# Design review: a nanobody against hydrogenase maturation factor HypA

Target, bacterial HypA: MHELSIAMSIIDIAAETSRTHDDARVIAVHLKIGRMSGVVIDALLSAFTIAKEDTVLANAKLMIEDLPVKVRCPKCQCERLADSIQCLCCSVCRTVSAEITQGDELDVVAVELEPLEIRQ

Starting nanobody, numbered sequentially along its chain: QLQLQESGPGLVKPSETLSLTCTVSGGSISLAIHSWGWIRQPPGKGLEWIGHIFNGRFTDYNPSLENRVTISVDTSKNQFSLKLSSVTAADTAVYYCARRGPPGYLPSKRGQGTLVTVSS

Modelled complex:
Amino acid sequence: MHELSIAMSIIDIAAETSRTHDDARVIAVHLKIGRMSGVVIDALLSAFTIAKEDTVLANAKLMIEDLPVKVRCPKCQCERLADSIQCLCCSVCRTVSAEITQGDELDVVAVELEPLEIRQ
Amino acid sequence: QLQLQESGPGLVKPSETLSLTCTVSGGSISLAIHSWGWIRQPPGKGLEWIGHIFNGRFTDYNPSLENRVTISVDTSKNQFSLKLSSVTAADTAVYYCARRGPPGYLPSKRGQGTLVTVSS
Repeated sequence: MHELSIAMSIIDIAAETSRTHDDARVIAVHLKIGRMSGVVIDALLSAFTIAKEDTVLANAKLMIEDLPVKVRCPKCQCERLADSIQCLCCSVCRTVSAEITQGDELDVVAVELEPLEIRQ
Repeated sequence: QLQLQESGPGLVKPSETLSLTCTVSGGSISLAIHSWGWIRQPPGKGLEWIGHIFNGRFTDYNPSLENRVTISVDTSKNQFSLKLSSVTAADTAVYYCARRGPPGYLPSKRGQGTLVTVSS
């Protein structure tokens, strides 16, 4: 999935929220994006700028929280930061892990709408 | 918190259809911009991607399985499903429903897994 497709999906999600709130304009969309999501944040921001034109999101911003990678270390039996993106290894004992516990997110966590009073 | 739970029969006869459902709670599959899908792990083998569905409409299936796989979404129940037709003993595995993550890893948002045995 490339960043333009992701941007269009963000717009669809936020536009549905707008539609159920009297077509209120969208002022921000809050995202959580993990470093292992496969998303290039700068490319997503560029795609969103183009895709949002002529929508209820035309003046909206993306507010992005960038999440580090965490794994379940099989040796430590707990959640650990991954040593690097290149090796999903426990940062303490360096055992390779096949289980991601954080860092693969690509979530819309909030849609901020223009207050109703401004539109009336 | 977002939670996923597999349900379905644990025993399936050869040549029949394996059918599993994933119930998502703590979040809406219609509001997520992530893909949803299925992973399996045959006994003694690595993780195998089965397929995923994006935006409730766009499916992407593992080419080795694509002639036998259907993944679908029921947004009214906040569920997605797997149907795998014409099963053989080779389809015996632990099946996980999951939000899409990097290939070769168990994603951070997934079910506990359910063993499905194909046997007479």

All structures and binding outcomes here are computed predictions, not measurements.

## The CDR3 loop and CDR1

For the P103S mutant, we'd expect weaker binding than for the starting design, the first parent. P103, in CDR3, has no steady contact with HypA, yet with serine there the binder cannot be placed reliably. The contacts do not explain the loss.

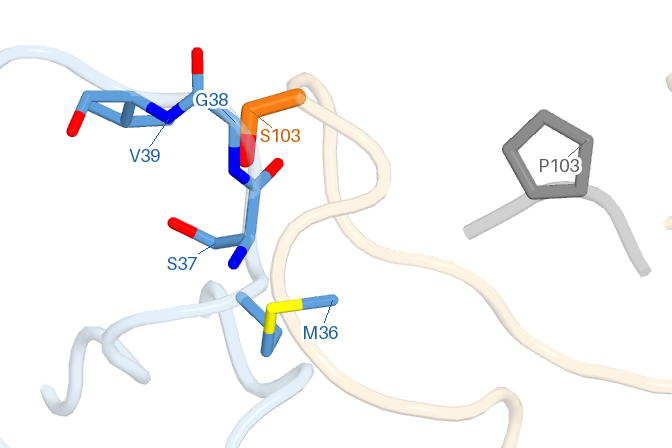
P103S laid onto the parent's pose, with the old side chain gray, the new one orange, and target M36, S37, G38 and V39 blue. The close-ups each come from a single predicted structure, whose polar contacts are dashed; the text follows the consensus of the predictions, so the two can differ.

When L31G and G101L are modeled together, the complex is destabilized. In the parent, CDR1's L31 rests against target I13, and CDR3's G101 only grazes target D104. The mutant has no dependable pose, and the effects of the two edits cannot be separated.

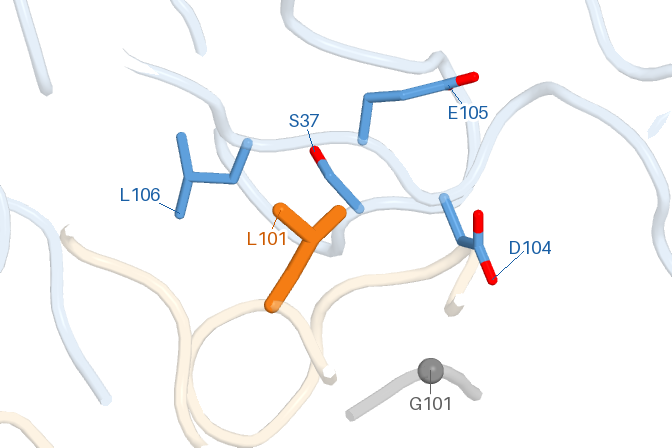
G101L laid onto the parent's pose, near target S37, D104, E105 and L106.

The binder with I33L is predicted to bind more avidly, and it becomes the parent. In CDR1, I33 lies against target S9, I10, I13 and L106. Leucine trades I13 for I6 on the target helix and adds a backbone hydrogen bond with L106 on the target strand.

The pose shifts as well. Binder L31 pairs its backbone with target V108, binder N55 hydrogen-bonds to target D12, and binder R99 moves its salt bridge from target D107 to D104. CDR3 gives up some packing on target A98 and I100. Leucine branches farther from the backbone than isoleucine, which may let CDR1 settle against the strand.

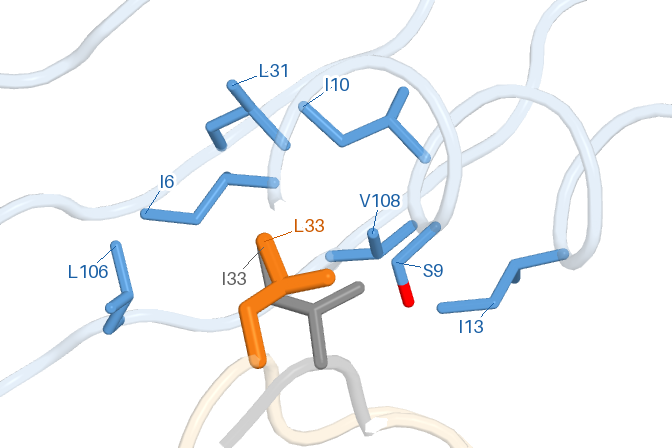
I33L among target I6, S9, I10, I13, L106 and V108.

## The target's helix, strand and acidic side chains

Together, H34F and R57N are predicted to weaken binding greatly. The parent's H34, in CDR1, hydrogen-bonds to the backbone of target D104 and leans on target L106, while CDR2's R57 forms a salt bridge with target D12. The mutant finds no reliable pose. Phenylalanine cannot make that hydrogen bond and asparagine has no charge, so either edit could be responsible.

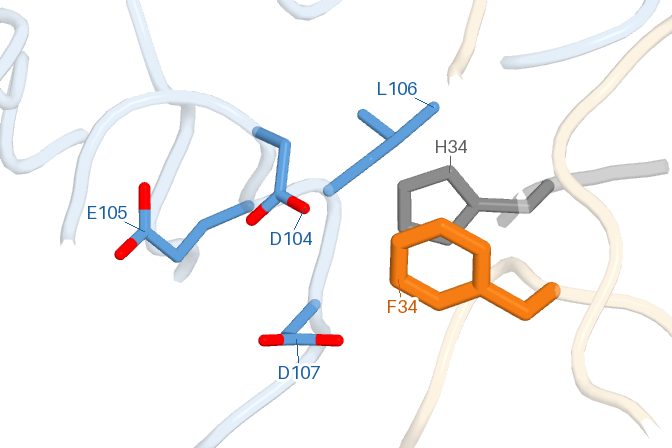
H34F beside target D104, E105, L106 and D107.

For the mutant with L31I and L33S, the modeled interface binds worse. Both binder positions lose their backbone bonds to the target strand. I31 touches target I13 instead, and S33 only brushes target S9 and L106, where leucine packed against both helix and strand. The pose shifts, recovering some starting contacts, including binder R99 with target D107, but losing the hydrogen bonds from binder H34 and N55 and the packing of binder F54 on target S9.

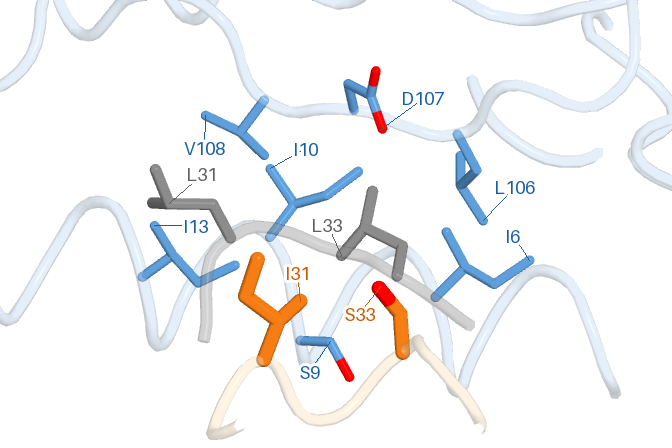
L33S and L31I near target I6, S9, I10, I13, L106 and V108.

If L33K were made, we'd expect binding to be severely compromised. The parent's leucine sits among target I6, I10 and L106, and with lysine no convincing complex forms. Burying a charge among these nonpolar side chains is probably costly.

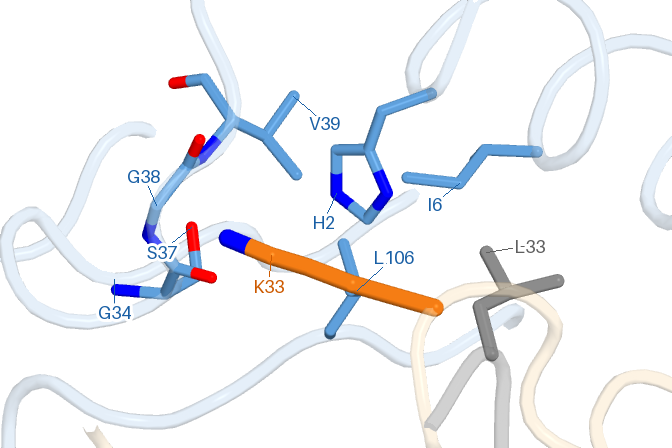
L33K laid onto the parent's pose, near target H2, I6, S37 and L106.

For the mutant with R57S and R99G, we'd expect binding far weaker than the parent's. The two arginines form salt bridges with target D12 and D104, respectively, and without them the binder's placement is uncertain. Losing charge pairing is a plausible cause, though neither arginine's share is isolated.

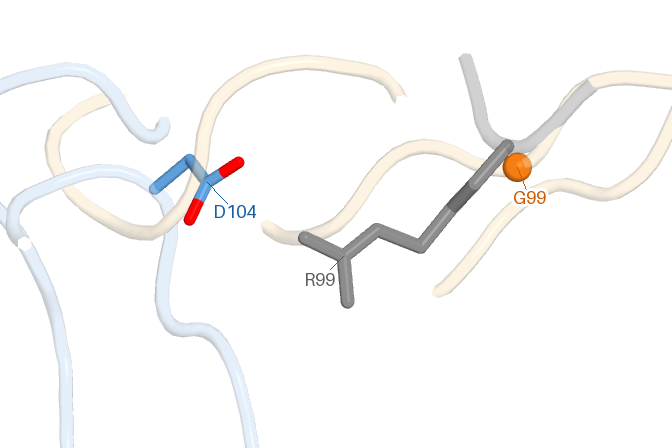
R99G laid onto the parent's pose, beside target D104.

When L33F and R99N are modeled together, the complex is strongly destabilized. The parent's leucine packing and its salt bridge to target D104 give way to an unresolved pose. An aromatic ring may be too bulky between helix and strand, but the lost charge could also account for the result.

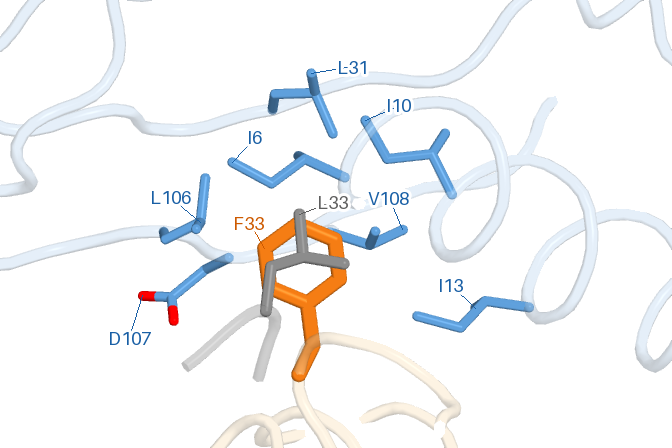
L33F among target I6, I10, I13, L31, L106 and V108.

The binder with H34W is expected to bind far less avidly than the parent. Histidine combines a hydrogen bond to the backbone of target D104 with packing on target L106, whereas tryptophan yields no trustworthy pose. It can also donate a hydrogen bond, but its larger ring probably cannot do so in the same space.

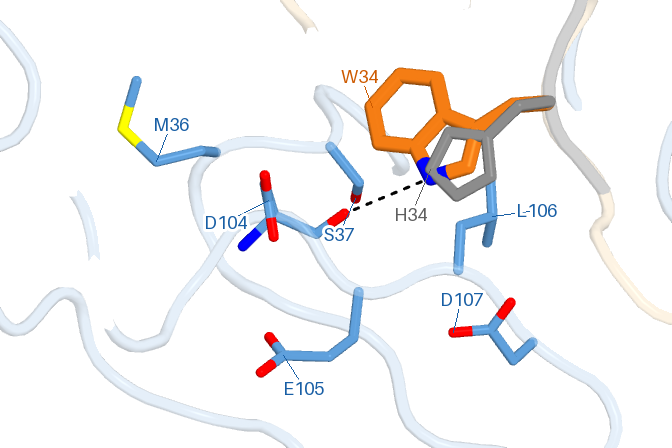
H34W near target M36, S37, D104 and L106.

## Around target M36, S37 and D104

R99W is predicted to weaken binding sharply. The binder's salt bridge with target D104 is no longer possible, and no stable placement emerges. This single edit suggests that the site favors a positive charge, although tryptophan's bulk may add to the penalty.

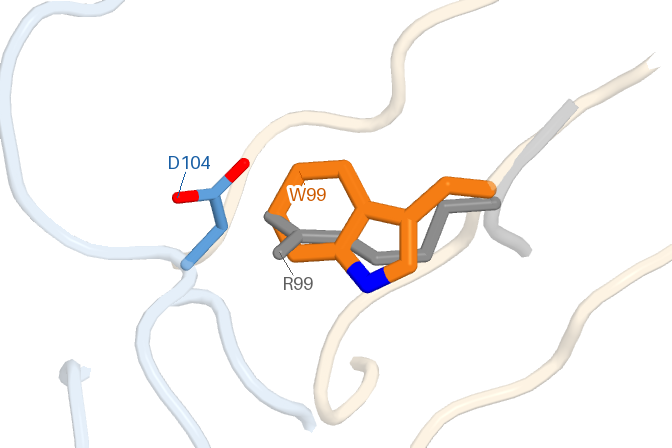
R99W laid onto the parent's pose, beside target D104.

For the G101L mutant, the modeled interface binds better, and the edit is carried forward. Glycine makes no lasting contact, while leucine reaches target M36, S37 and D104, apparently filling unused space. Binder P102 moves from target M36 to target L106, and binder K109 gains a salt bridge with target D104. The earlier loss with G101L may therefore reflect its partner, L31G, or the different pose before I33L.

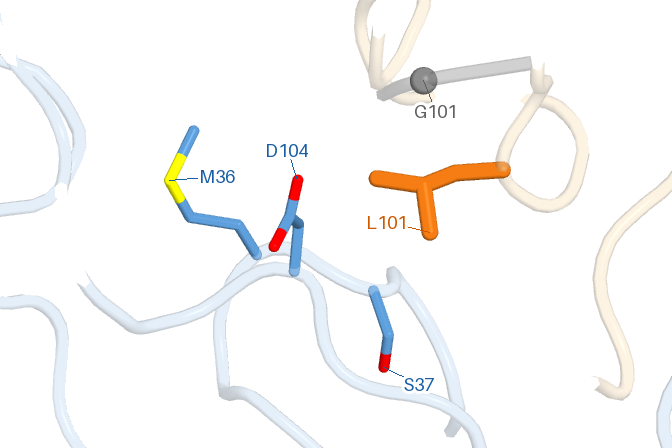
G101L with target M36, S37 and D104.

If L31F and P103S were made together, we'd expect binding to improve, so this mutant becomes the parent. Binder F31 keeps the backbone bond with target V108 and adds nonpolar packing on target I13. At binder position 103, proline's contact with target H2 gives way to serine's hydrogen bond to the backbone of target M36 and a backbone pairing with target S37. Unlike proline, serine has a hydroxyl and a backbone NH to offer this loop.

Neither edit can take the credit alone. P103S was unfavorable in the starting design, so either its effect depends on the surrounding interface or L31F outweighs it.

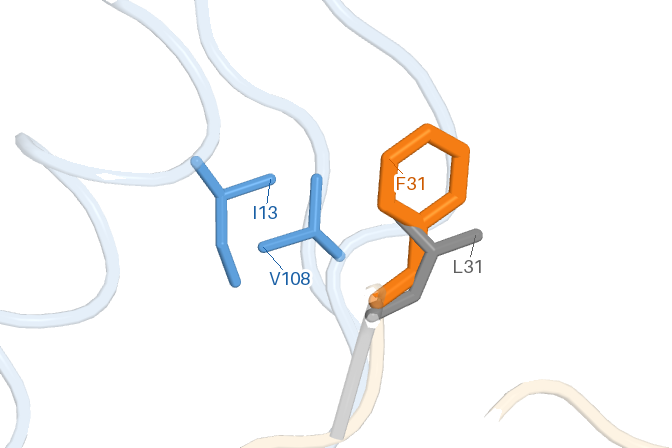
L31F with target I13 and V108.

## CDR1 and the flanking CDR2 and CDR3 contacts

For the L33V mutant, we'd expect much weaker binding than the parent's. Valine keeps both the packing and the backbone bond with target L106, but on the target helix it touches I6 in place of S9 and I10. Backbone pairing alone seems insufficient, and the shorter side chain probably fills the site less well.

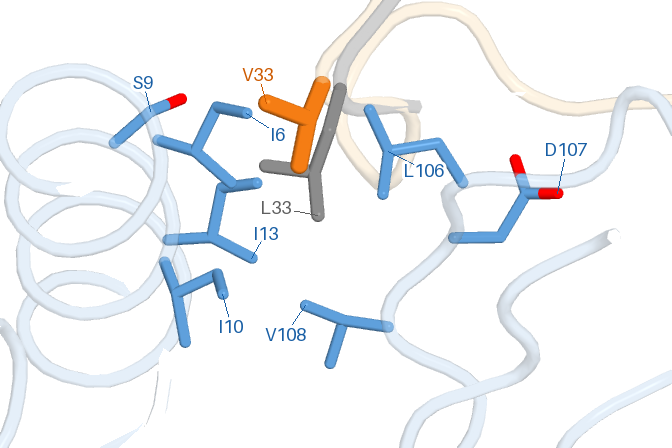
L33V among target I6, S9, I10, I13 and L106.

When L33S is modeled alone, the complex is greatly destabilized. Leucine's contacts with target S9, I10 and L106 give way to an uncertain pose. A small polar side chain likely leaves this mostly nonpolar site unfilled, consistent with serine's scant contact in the earlier double mutant.

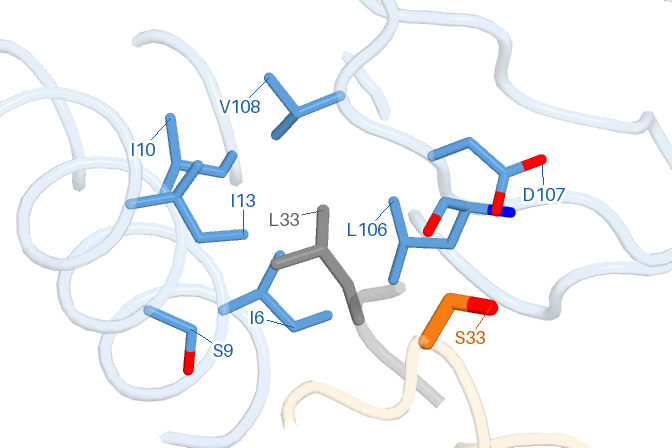
L33S among target I6, S9, I10, I13 and L106.

The binder with L33Q and F54H is predicted to bind much less avidly. In the parent, both residues press on the target helix, with CDR2's F54 covering target S5 and S9. The mutant cannot be positioned with confidence. Both edits make a packing surface more polar, and either could cause the loss.

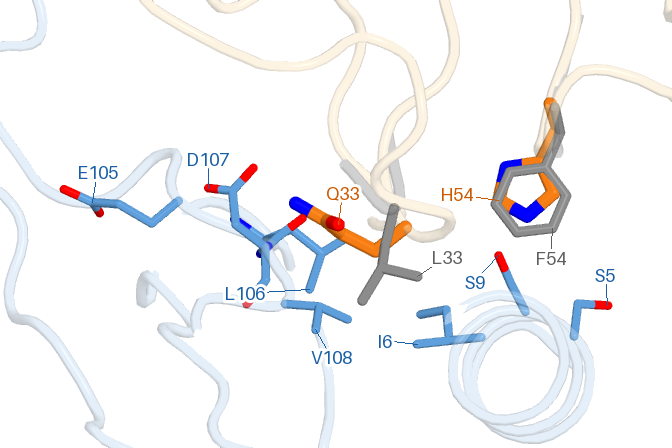
L33Q and F54H laid onto the parent's pose, near target S5, I6, S9 and L106.

H34F on its own is predicted to weaken binding greatly. Phenylalanine still meets target L106 but lacks histidine's hydrogen bond to the backbone of target D104. Binder L101 also loses contact with target M36 and D104, and binder S108 with target D104. Taken with H34W, this suggests that the position needs both a compact ring and a well-placed hydrogen bond donor.

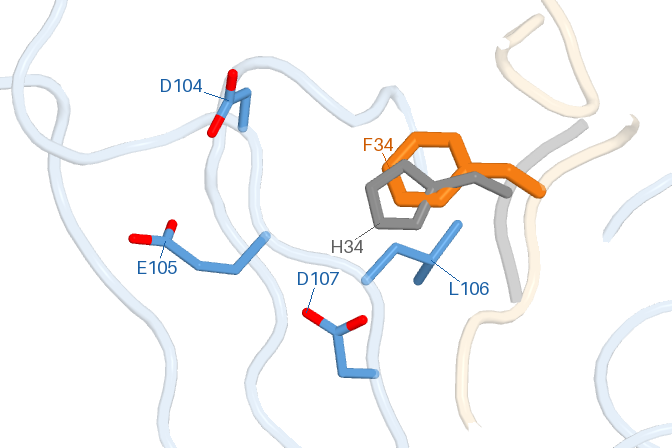
H34F beside target D104, E105, L106 and D107.

For the L101K mutant, the modeled interface binds far worse. Where leucine fits against target M36, S37 and D104, lysine only skims M36 and D104. Binder L33 gains contact with target I6, but binder R99 and K109 both lose their salt bridges to target D104. Another positive charge may crowd an acid that already has partners, while also sacrificing packing.

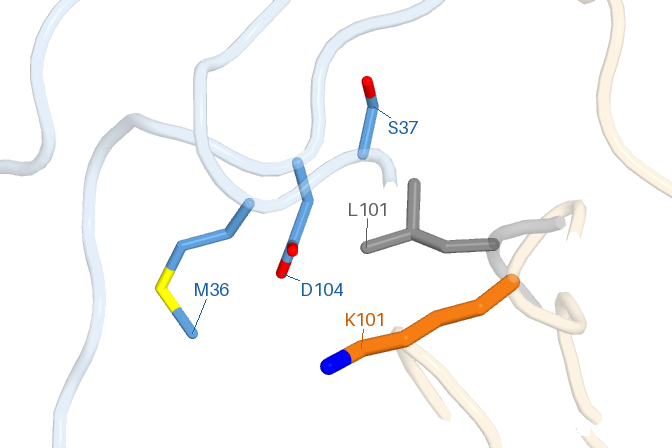
L101K with target M36, S37 and D104.

## The whole interface

The best design is the parent that carries L31F, I33L, G101L and P103S. It is predicted to bind far better than the start, with a confidently modeled interface.

Final sequence: QLQLQESGPGLVKPSETLSLTCTVSGGSISFALHSWGWIRQPPGKGLEWIGHIFNGRFTDYNPSLENRVTISVDTSKNQFSLKLSSVTAADTAVYYCARRLPSGYLPSKRGQGTLVTVSS

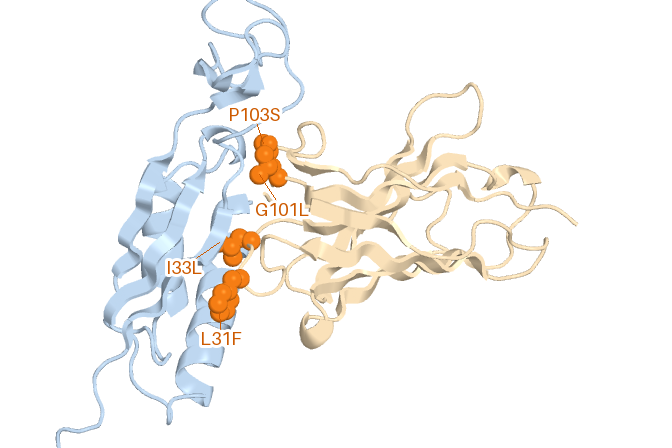
The whole final complex, with the target pale blue, the binder pale orange and the side chains that differ from the start as orange spheres.

The predictions favor a binder whose CDR1 backbone pairs with target L106 and V108 while its side chains cover the target helix. Leucine is the best residue tried at binder position 33, and shorter, beta-branched, polar or charged replacements are best avoided. Position 34 favors histidine, with its hydrogen bond, over larger aromatics. Binder F31 against target I13, F54 against target S5 and S9, and R57 opposite target D12 all appear to suit the helix, although these positions were only edited alongside others.

In CDR3, the predictions favor arginine at 99 facing target D104, and a nonpolar leucine at 101, rather than glycine or another positive charge, against target M36 and S37. Serine at 103 can hydrogen-bond to that target loop, but it is supported only in combination with the other retained edits.